Nanobody design against the Moraxella cuniculi glutaredoxin-like domain

A helix-borne leucine, just past a loop of serines and aspartates, stands out at the site examined here on the glutaredoxin-like domain (DUF836) of Moraxella cuniculi. All structures and binding effects described here are computed, not measured.

Target sequence: MSTILSPSTRLILAQLNTNKHLLSHAHPDGTQIIAEILACFTTTHAAKTWYLLGTDGCHLCQIATQTVNQALSIITNPPTLATLDLSDSSDLLLVDMLGSSIPILIANNRLLCYPFGLMDITQIINP

Starting nanobody (VHH): DVQLVESGGGLVQPGGSLRLSCAASESIFGISTRAWYRQGPGEQRELVAVIKYDGRTRYADSVKGRFTISRDNAKNMVYLLMSNLRPEDTAVYYCNRLFREPWGQGTQVTVSS

Predicted complex (target, then binder):
């Protein structure tokens, strides 16, 4: 399978290299973009799951995990935080497009590219 | 604070083979997902092969069955064995951790009859 990503999704994701905040707010195509990204991975998690997209040997991914867990610790009935390794993507185009932006938090129809802090995550929780 | 040295490139005839090597100065590379990229004349850099710490590999469709990525964690080395080379494989080849800058100078592979 050479690509899962639609042409429109590819156009939008290509903009992340120059605008890392493009999907940190509600986007008309956000649901579709995230669904296509997640389709590149084996995801069978229950509803109400957030994903941290990273890779092995990534110190920033460890920091990002700690920051997200801190934000989730204050939420009643929080989502599950699951990790995905970008190198596991079935579509290598996704690896090329997102590689400079990891760690990435995929949550509440948003895509937060590192750097992000507790304030950025709480805005996703309470937009 | 990380030095990456690519080597092993050269001029080869179509159908030939080359083995590229990637040395890294820092132990963090020994636990990281490693990758080979290439950039042909007038082209954008593209991901060619990936090898995870546990040895699992991924390849671009254009090189599947012809290229083999491997690693020696004790020596902090990554290799790319290229077989049945074609003129379109002509490029500068770069190694790195997945998704990192800076890039090394690369090693030139030229496939021509």
């Amino acid at each position: 399978m050479s690509t899962i990503l639609s042409p429109s999704t590819r156009l939008i994701l290509a903009q992340l290299n120059t605008n890392k905040h493009l999907l940190s707010h509600a986007h008309p195509d956000g649901t579709q973009i995230i669904a296509e990204i997640l389709a590149c991975f084996t995801t069978t998690h229950a509803a109400k799951t957030w994903y941290l997209l990273g890779t092995d040997g990534c110190h920033l991914c460890q920091i990002a995990t700690q920051t997200v867990n801190q934000a989730l610790s204050i939420i009643t009935n929080p989502p599950t935080l699951a990790t995905l390794d970008l190198s596991d993507s079935s579509d290598l185009l996704l690896v090329d497009m997102l590689g400079s932006s990891i760690p990435i938090l995929i949550a509440n129809n948003r895509l937060l590219c590192y750097p992000f802090g507790l304030m950025d995550i709480t805005q996703i929780i309470n937009p | 604070d990380v030095q990456l040295v690519e080597s092993g490139g050269g001029l080869v005839q179509p159908g030939g083979s080359l083995r590229l090597s990637c040395a890294a100065s820092e132990s963090i590379f020994g636990i990281s997902t490693r990758a080979w990229y290439r950039q042909g004349p007038g082209e954008q850099r593209e991901l060619v092969a990936v090898i995870k710490y546990d040895g699992r590999t991924r390849y671009a469709d254009s090189v599947k069955g012809r290229f083999t990525i491997s690693r020696d964690n004790a020596k902090n080395m990554v290799y790319l064995l290229m077989s049945n080379l074609r003129p379109e494989d002509t490029a500068v080849y770069y190694c790195n951790r997945l998704f990192r800058e800076p890039w090394g100078q690369g090693t030139q592979v030229t496939v021509s009859s």

Numbering runs sequentially along each chain and follows no antibody scheme. Each candidate carries edits to the binder and is compared with the parent sequence, the best design up to that point. The first parent is the starting nanobody, which has no reliable placement on the target.

The F99L variant, edited in CDR3, is predicted to bind about as tightly as the parent sequence and is not kept. Neither the aromatic ring nor the smaller leucine yields a trustworthy complex, so there are no contacts to compare.

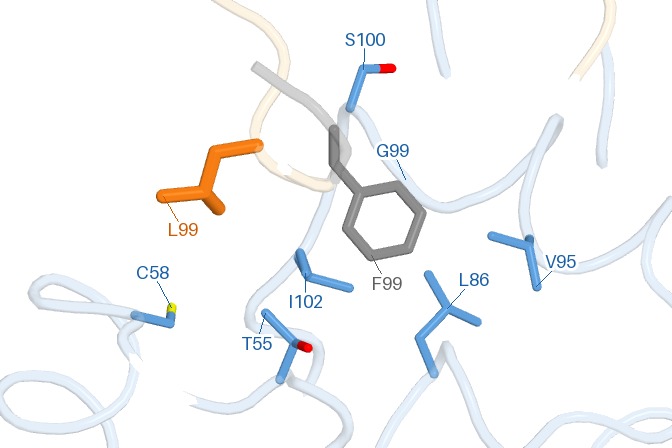
F99L near target T55, C58 and I102, with the old side chain gray, the new one orange and target residues blue. Dashes in these pictures mark polar contacts in a single prediction; the discussion ignores those that don't recur across predictions.

The predicted effect of R56L, in CDR2, is detrimental. A positive charge gives way to a hydrophobic side chain, but with both placements uncertain, contacts cannot explain the loss.

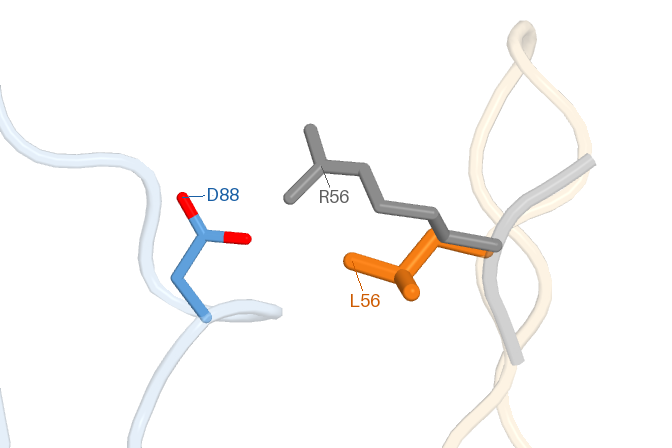
Binder edit R56L beside target D88.

With L98I in CDR3, predicted binding improves. The nanobody now takes a defined position, with I98 resting against target T55, L86 and V95. Isoleucine branches closer to the backbone than leucine and may fit this largely nonpolar patch better. This candidate becomes the parent sequence.

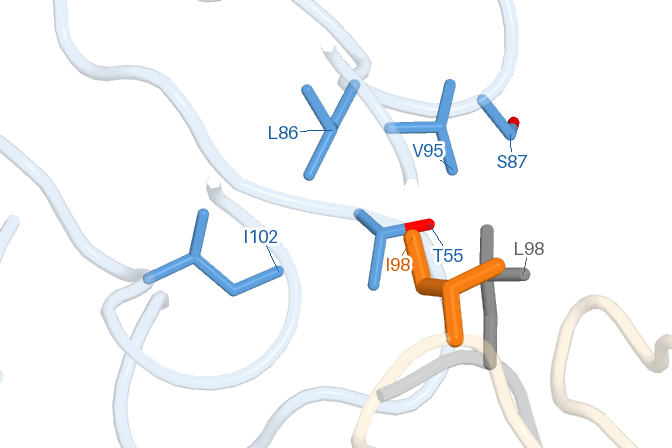
L98I among target T55, L86 and V95.

The R58H variant, in CDR2, is expected to bind far less tightly than the parent. Arginine hydrogen bonds to the backbone of target S89 and S90 and lies against S90 and L92. With histidine the placement becomes uncertain, perhaps because the rigid ring cannot reproduce those bonds.

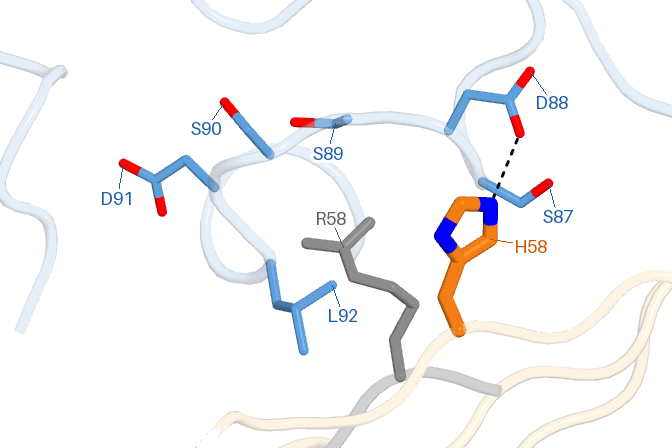
R58H beside target S89, S90 and L92.

The computed effect of I31Y, in CDR1, is neutral, and the parent stands. Isoleucine rests on target G57, whereas tyrosine only grazes D56. Binder I28 also leaves target G57 and binder T33 leaves target S87, apparently at little cost.

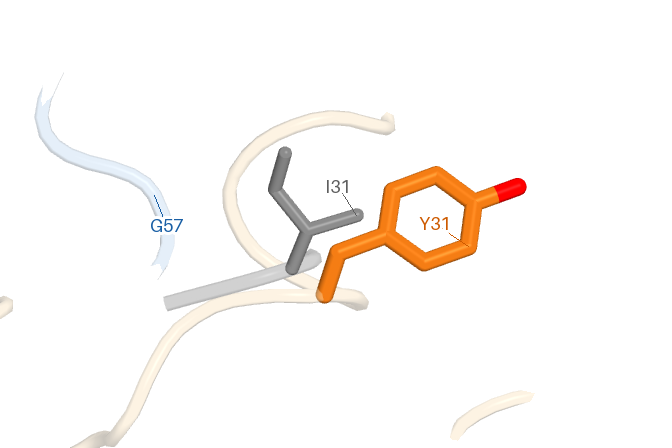
I31Y near target G57.

With S32E in CDR1, modelled binding weakens sharply. Serine sits at the edge of target D56 and G57, while the glutamate variant has no dependable placement. Added bulk, or a negative charge close to that aspartate, could be responsible.

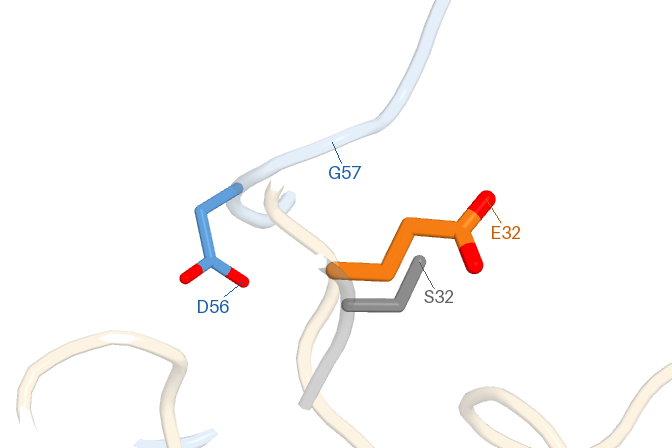
S32E beside target D56 and G57.

The candidate combining I31R and R58Y is predicted to bind less tightly than the parent. R31 trades packing on target G57 for a glancing contact with D56. Y58 gives up the backbone hydrogen bonds and only skims target S87, D88 and L92. Binder I28 and I98 also lose target G57 and T55, respectively. Neither edit is isolated here.

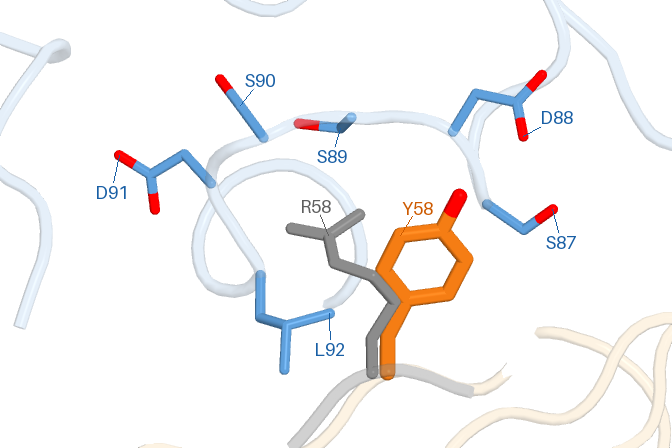
R58Y along the target stretch from S87 to L92.

The effect of R97Q, in CDR3, on predicted binding is detrimental. Arginine only brushes target G57, yet glutamine leaves the complex poorly defined. So slight a contact does not explain the result.

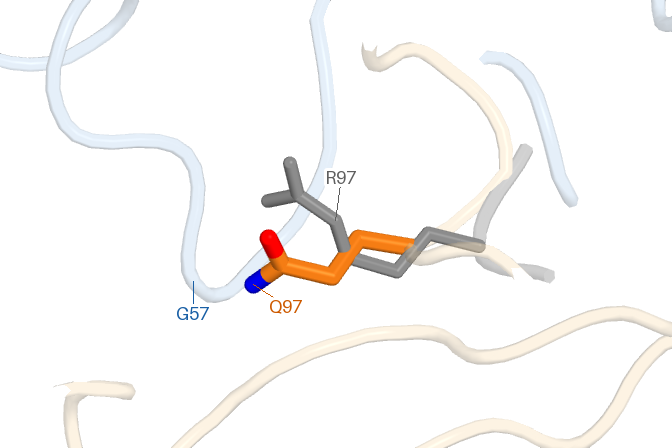
R97Q near target G57.

With I31K and the CDR2 edit Y59W, computed binding holds steady, and neither is carried forward. Position 31 shifts from packing on target G57 to grazing D56, and binder I28 loses target G57. Tryptophan, like tyrosine, makes only marginal contact with target L92.

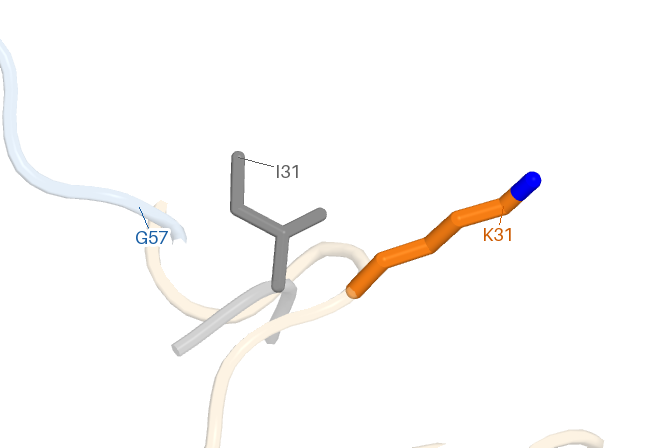
I31K near target G57.

The variant carrying T33S and Y59Q is expected to bind less tightly than the parent. In CDR1, S33 swaps threonine's packing on target S87 for a hydrogen bond to D56, while Q59 stays at the fringe of target L92. Binder R58 loses its bond to the target S90 backbone, and binder I28 and I98 come away from target G57 and L86. The new bond seems not to repay these losses, though either edit could cause them.

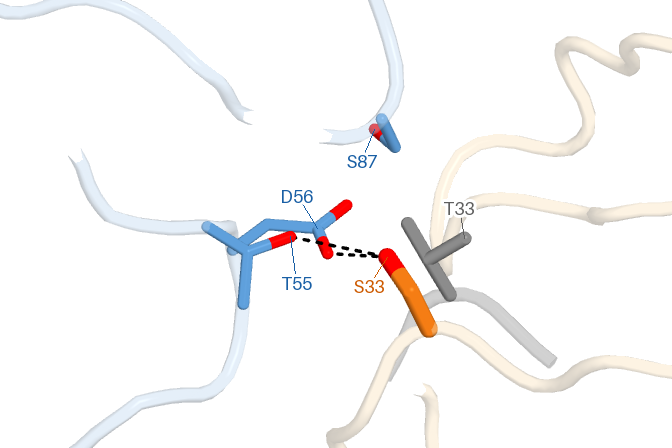
T33S among target T55, D56 and S87.

The modelled effect of Y59L is detrimental. Both side chains merely brush target L92, but the salt bridge from binder R56 to target D88 disappears. An aromatic residue at 59 may help hold CDR2 in shape, which would fit the tryptophan and glutamine candidates too.

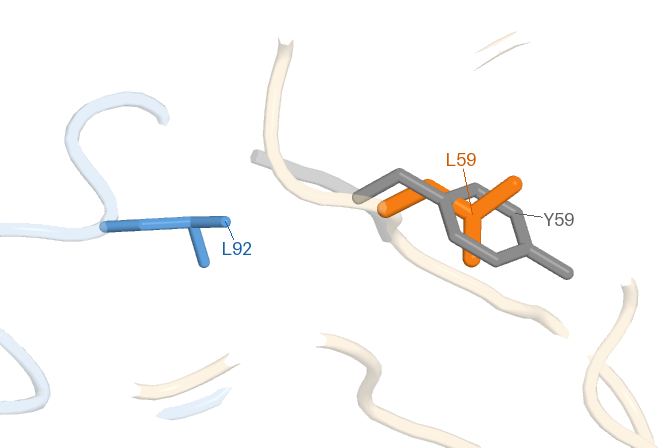
Y59L beside target L92.

With T33G and the CDR2 edit K52R, predicted binding weakens greatly, and the nanobody can no longer be placed reliably. In the parent, T33 lies against target S87, and K52 hydrogen bonds to that serine while forming salt bridges with target D85 and D88. Glycine removes a side chain, and arginine keeps the charge but alters its geometry. Either change could disrupt this network.

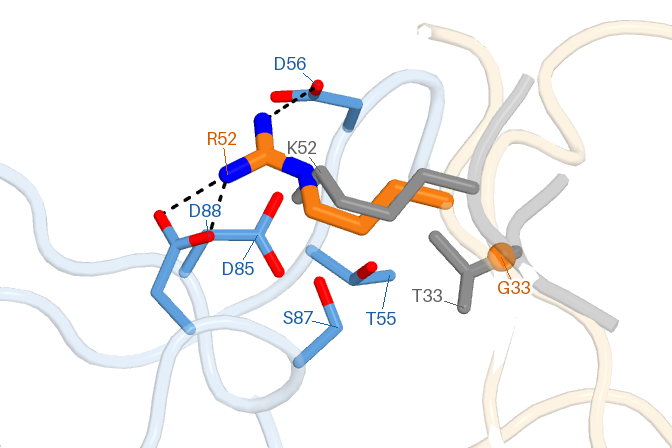
K52R and T33G with target D85, S87 and D88.

The R58I variant is computed to bind far less tightly than the parent, and its placement is uncertain. Isoleucine might suit target L92, but its side chain cannot hydrogen bond to the S89 and S90 backbone. This suggests that hydrophobic contact alone is not enough here.

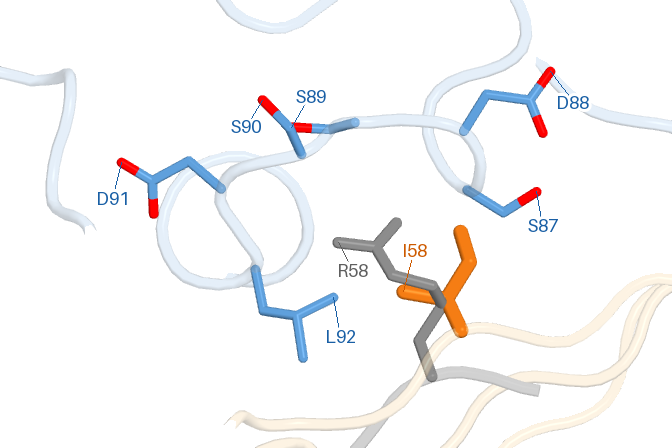
R58I beside target S89, S90 and L92.

The predicted effect of R97L is strongly detrimental. As with glutamine, the complex loses definition, which arginine's faint contact with target G57 cannot account for. Its charge may complement the acidic site, or it may support the shape of CDR3.

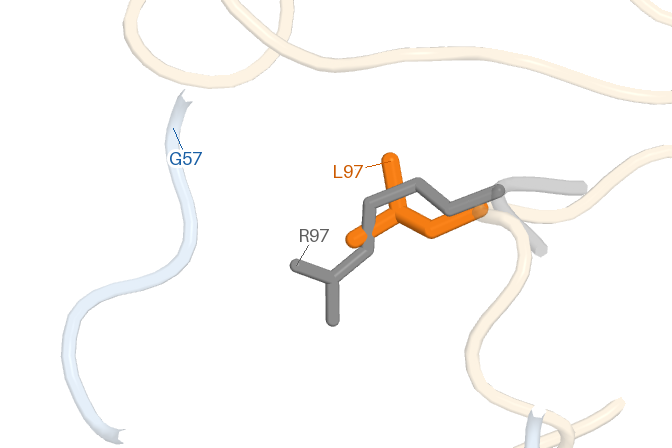
R97L near target G57.

With S32T and R58H together, modelled binding weakens. No dependable complex remains to show the light contact of position 32 with target D56 and G57, or the backbone bonds from position 58. R58H is already damaging alone, so this says little about threonine.

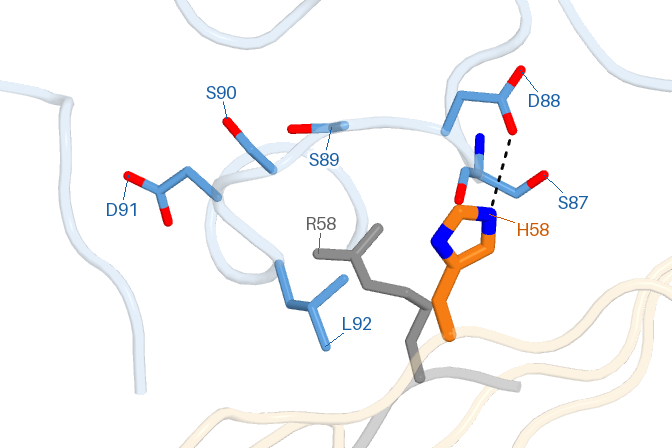
R58H along the target stretch from S87 to L92.

The F99T variant is predicted to bind far more tightly than the parent. Phenylalanine spans target T55, C58 and I102, whereas threonine keeps only I102. Binder V50 now meets target L92 and binder R100 hydrogen bonds to target S100, although binder I28 leaves target G57. Removing the ring may let the nanobody settle closer to the helical part of the site. F99T joins L98I in the parent sequence.

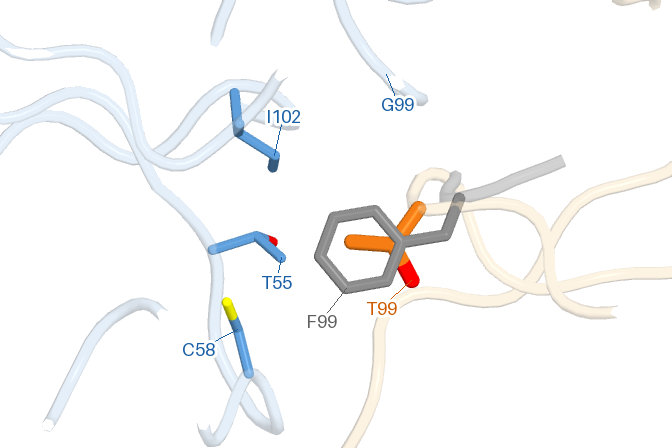
F99T among target T55, C58 and I102.

The effect of S32W on computed binding is detrimental. Tryptophan presses against target G57 and C58, where serine only skirts D56 and G57. The added contact does not explain the loss, but together with the glutamate result it suggests that large side chains fit poorly here.

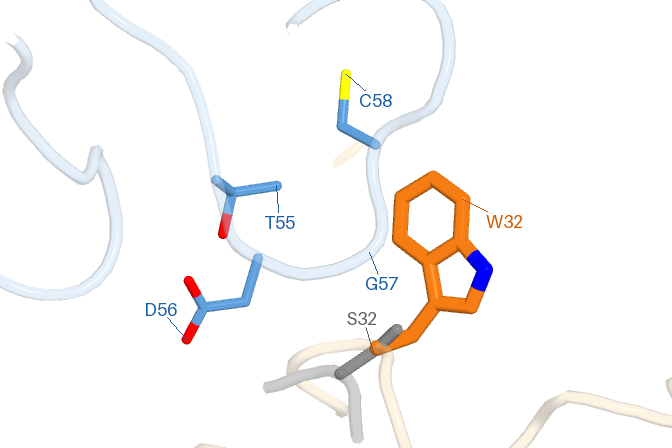
S32W beside target D56, G57 and C58.

With V50L and R58N, both in CDR2, predicted binding improves greatly. Valine reaches only target L92, while the longer leucine covers S87, L92 and V95. Arginine in this parent bonds to the backbone of target D88 and S89; asparagine keeps the S89 bond and lies against L92. Binder D61 also gains a hydrogen bond to the target M1 backbone. Fuller packing beside a compact hydrogen bond donor plausibly explains the gain, but the credit cannot be divided. Both edits enter the parent sequence.

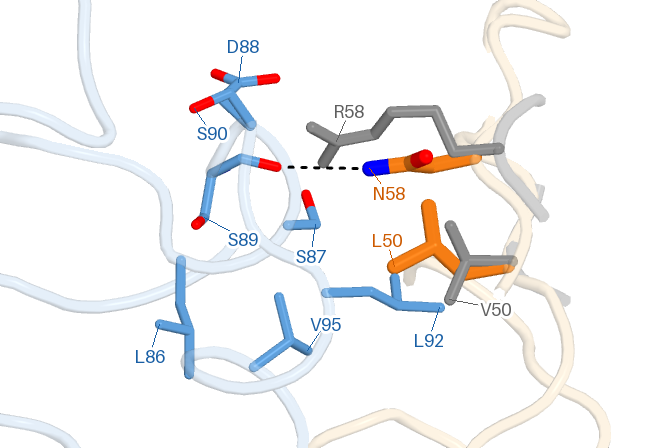
V50L and R58N with target S87, S89, L92 and V95.

The T99R variant is expected to bind far less tightly than the parent. Arginine leaves target I102 to form a salt bridge with D96 and rest on G99, while binder I98 loses target T55, L86 and S87. The new charge pair appears to come at the expense of more valuable packing next door.

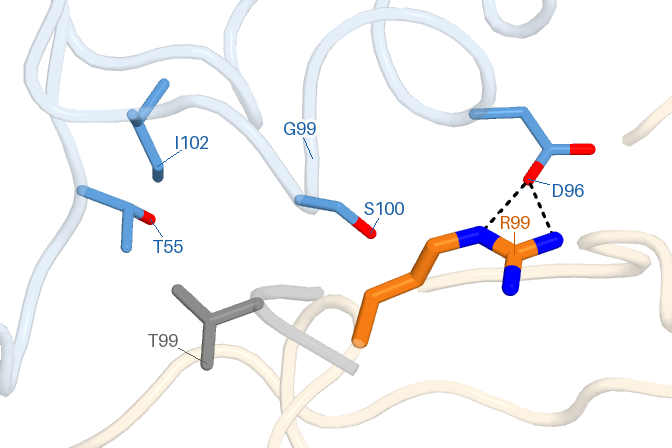
T99R among target D96, G99 and I102.

The best design overall carries V50L, R58N, L98I and F99T. It has a confidently modelled interface and is predicted to bind far better than the starting nanobody.

Final sequence: DVQLVESGGGLVQPGGSLRLSCAASESIFGISTRAWYRQGPGEQRELVALIKYDGRTNYADSVKGRFTISRDNAKNMVYLLMSNLRPEDTAVYYCNRITREPWGQGTQVTVSS

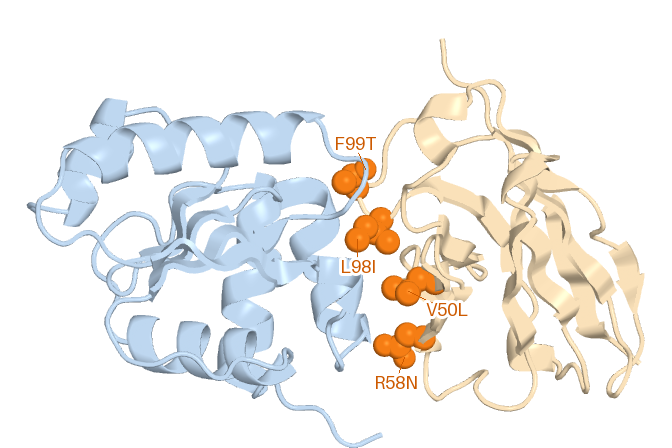
The whole final complex, with the target pale blue, the binder pale orange and side chains that differ from the start as orange spheres.

The predictions favor a binder that covers target L86, L92 and V95 with aliphatic side chains: isoleucine at 98, leucine at 50 and the unedited framework L47. Beside them, they favor a small threonine at 99 against target I102, over either phenylalanine or arginine.

Around this core, the favored contacts are polar. Binder K52 pairs with target D85 and D88, binder R56 with target D88, and binder R100 with target D96. Binder T33 and K52 hydrogen bond to target S87, and binder D61 to the target M1 backbone. Position 58 appears to need a donor that reaches the target S89 backbone, such as arginine or, alongside L50, asparagine.

Binder position 31 tolerates some variety, but the predictions favor keeping a small serine at 32, an aromatic residue at 59 and arginine at 97, despite their slight contacts. They disfavor histidine or isoleucine at 58, leucine at 56, and new polar bonds that cost I98 its packing.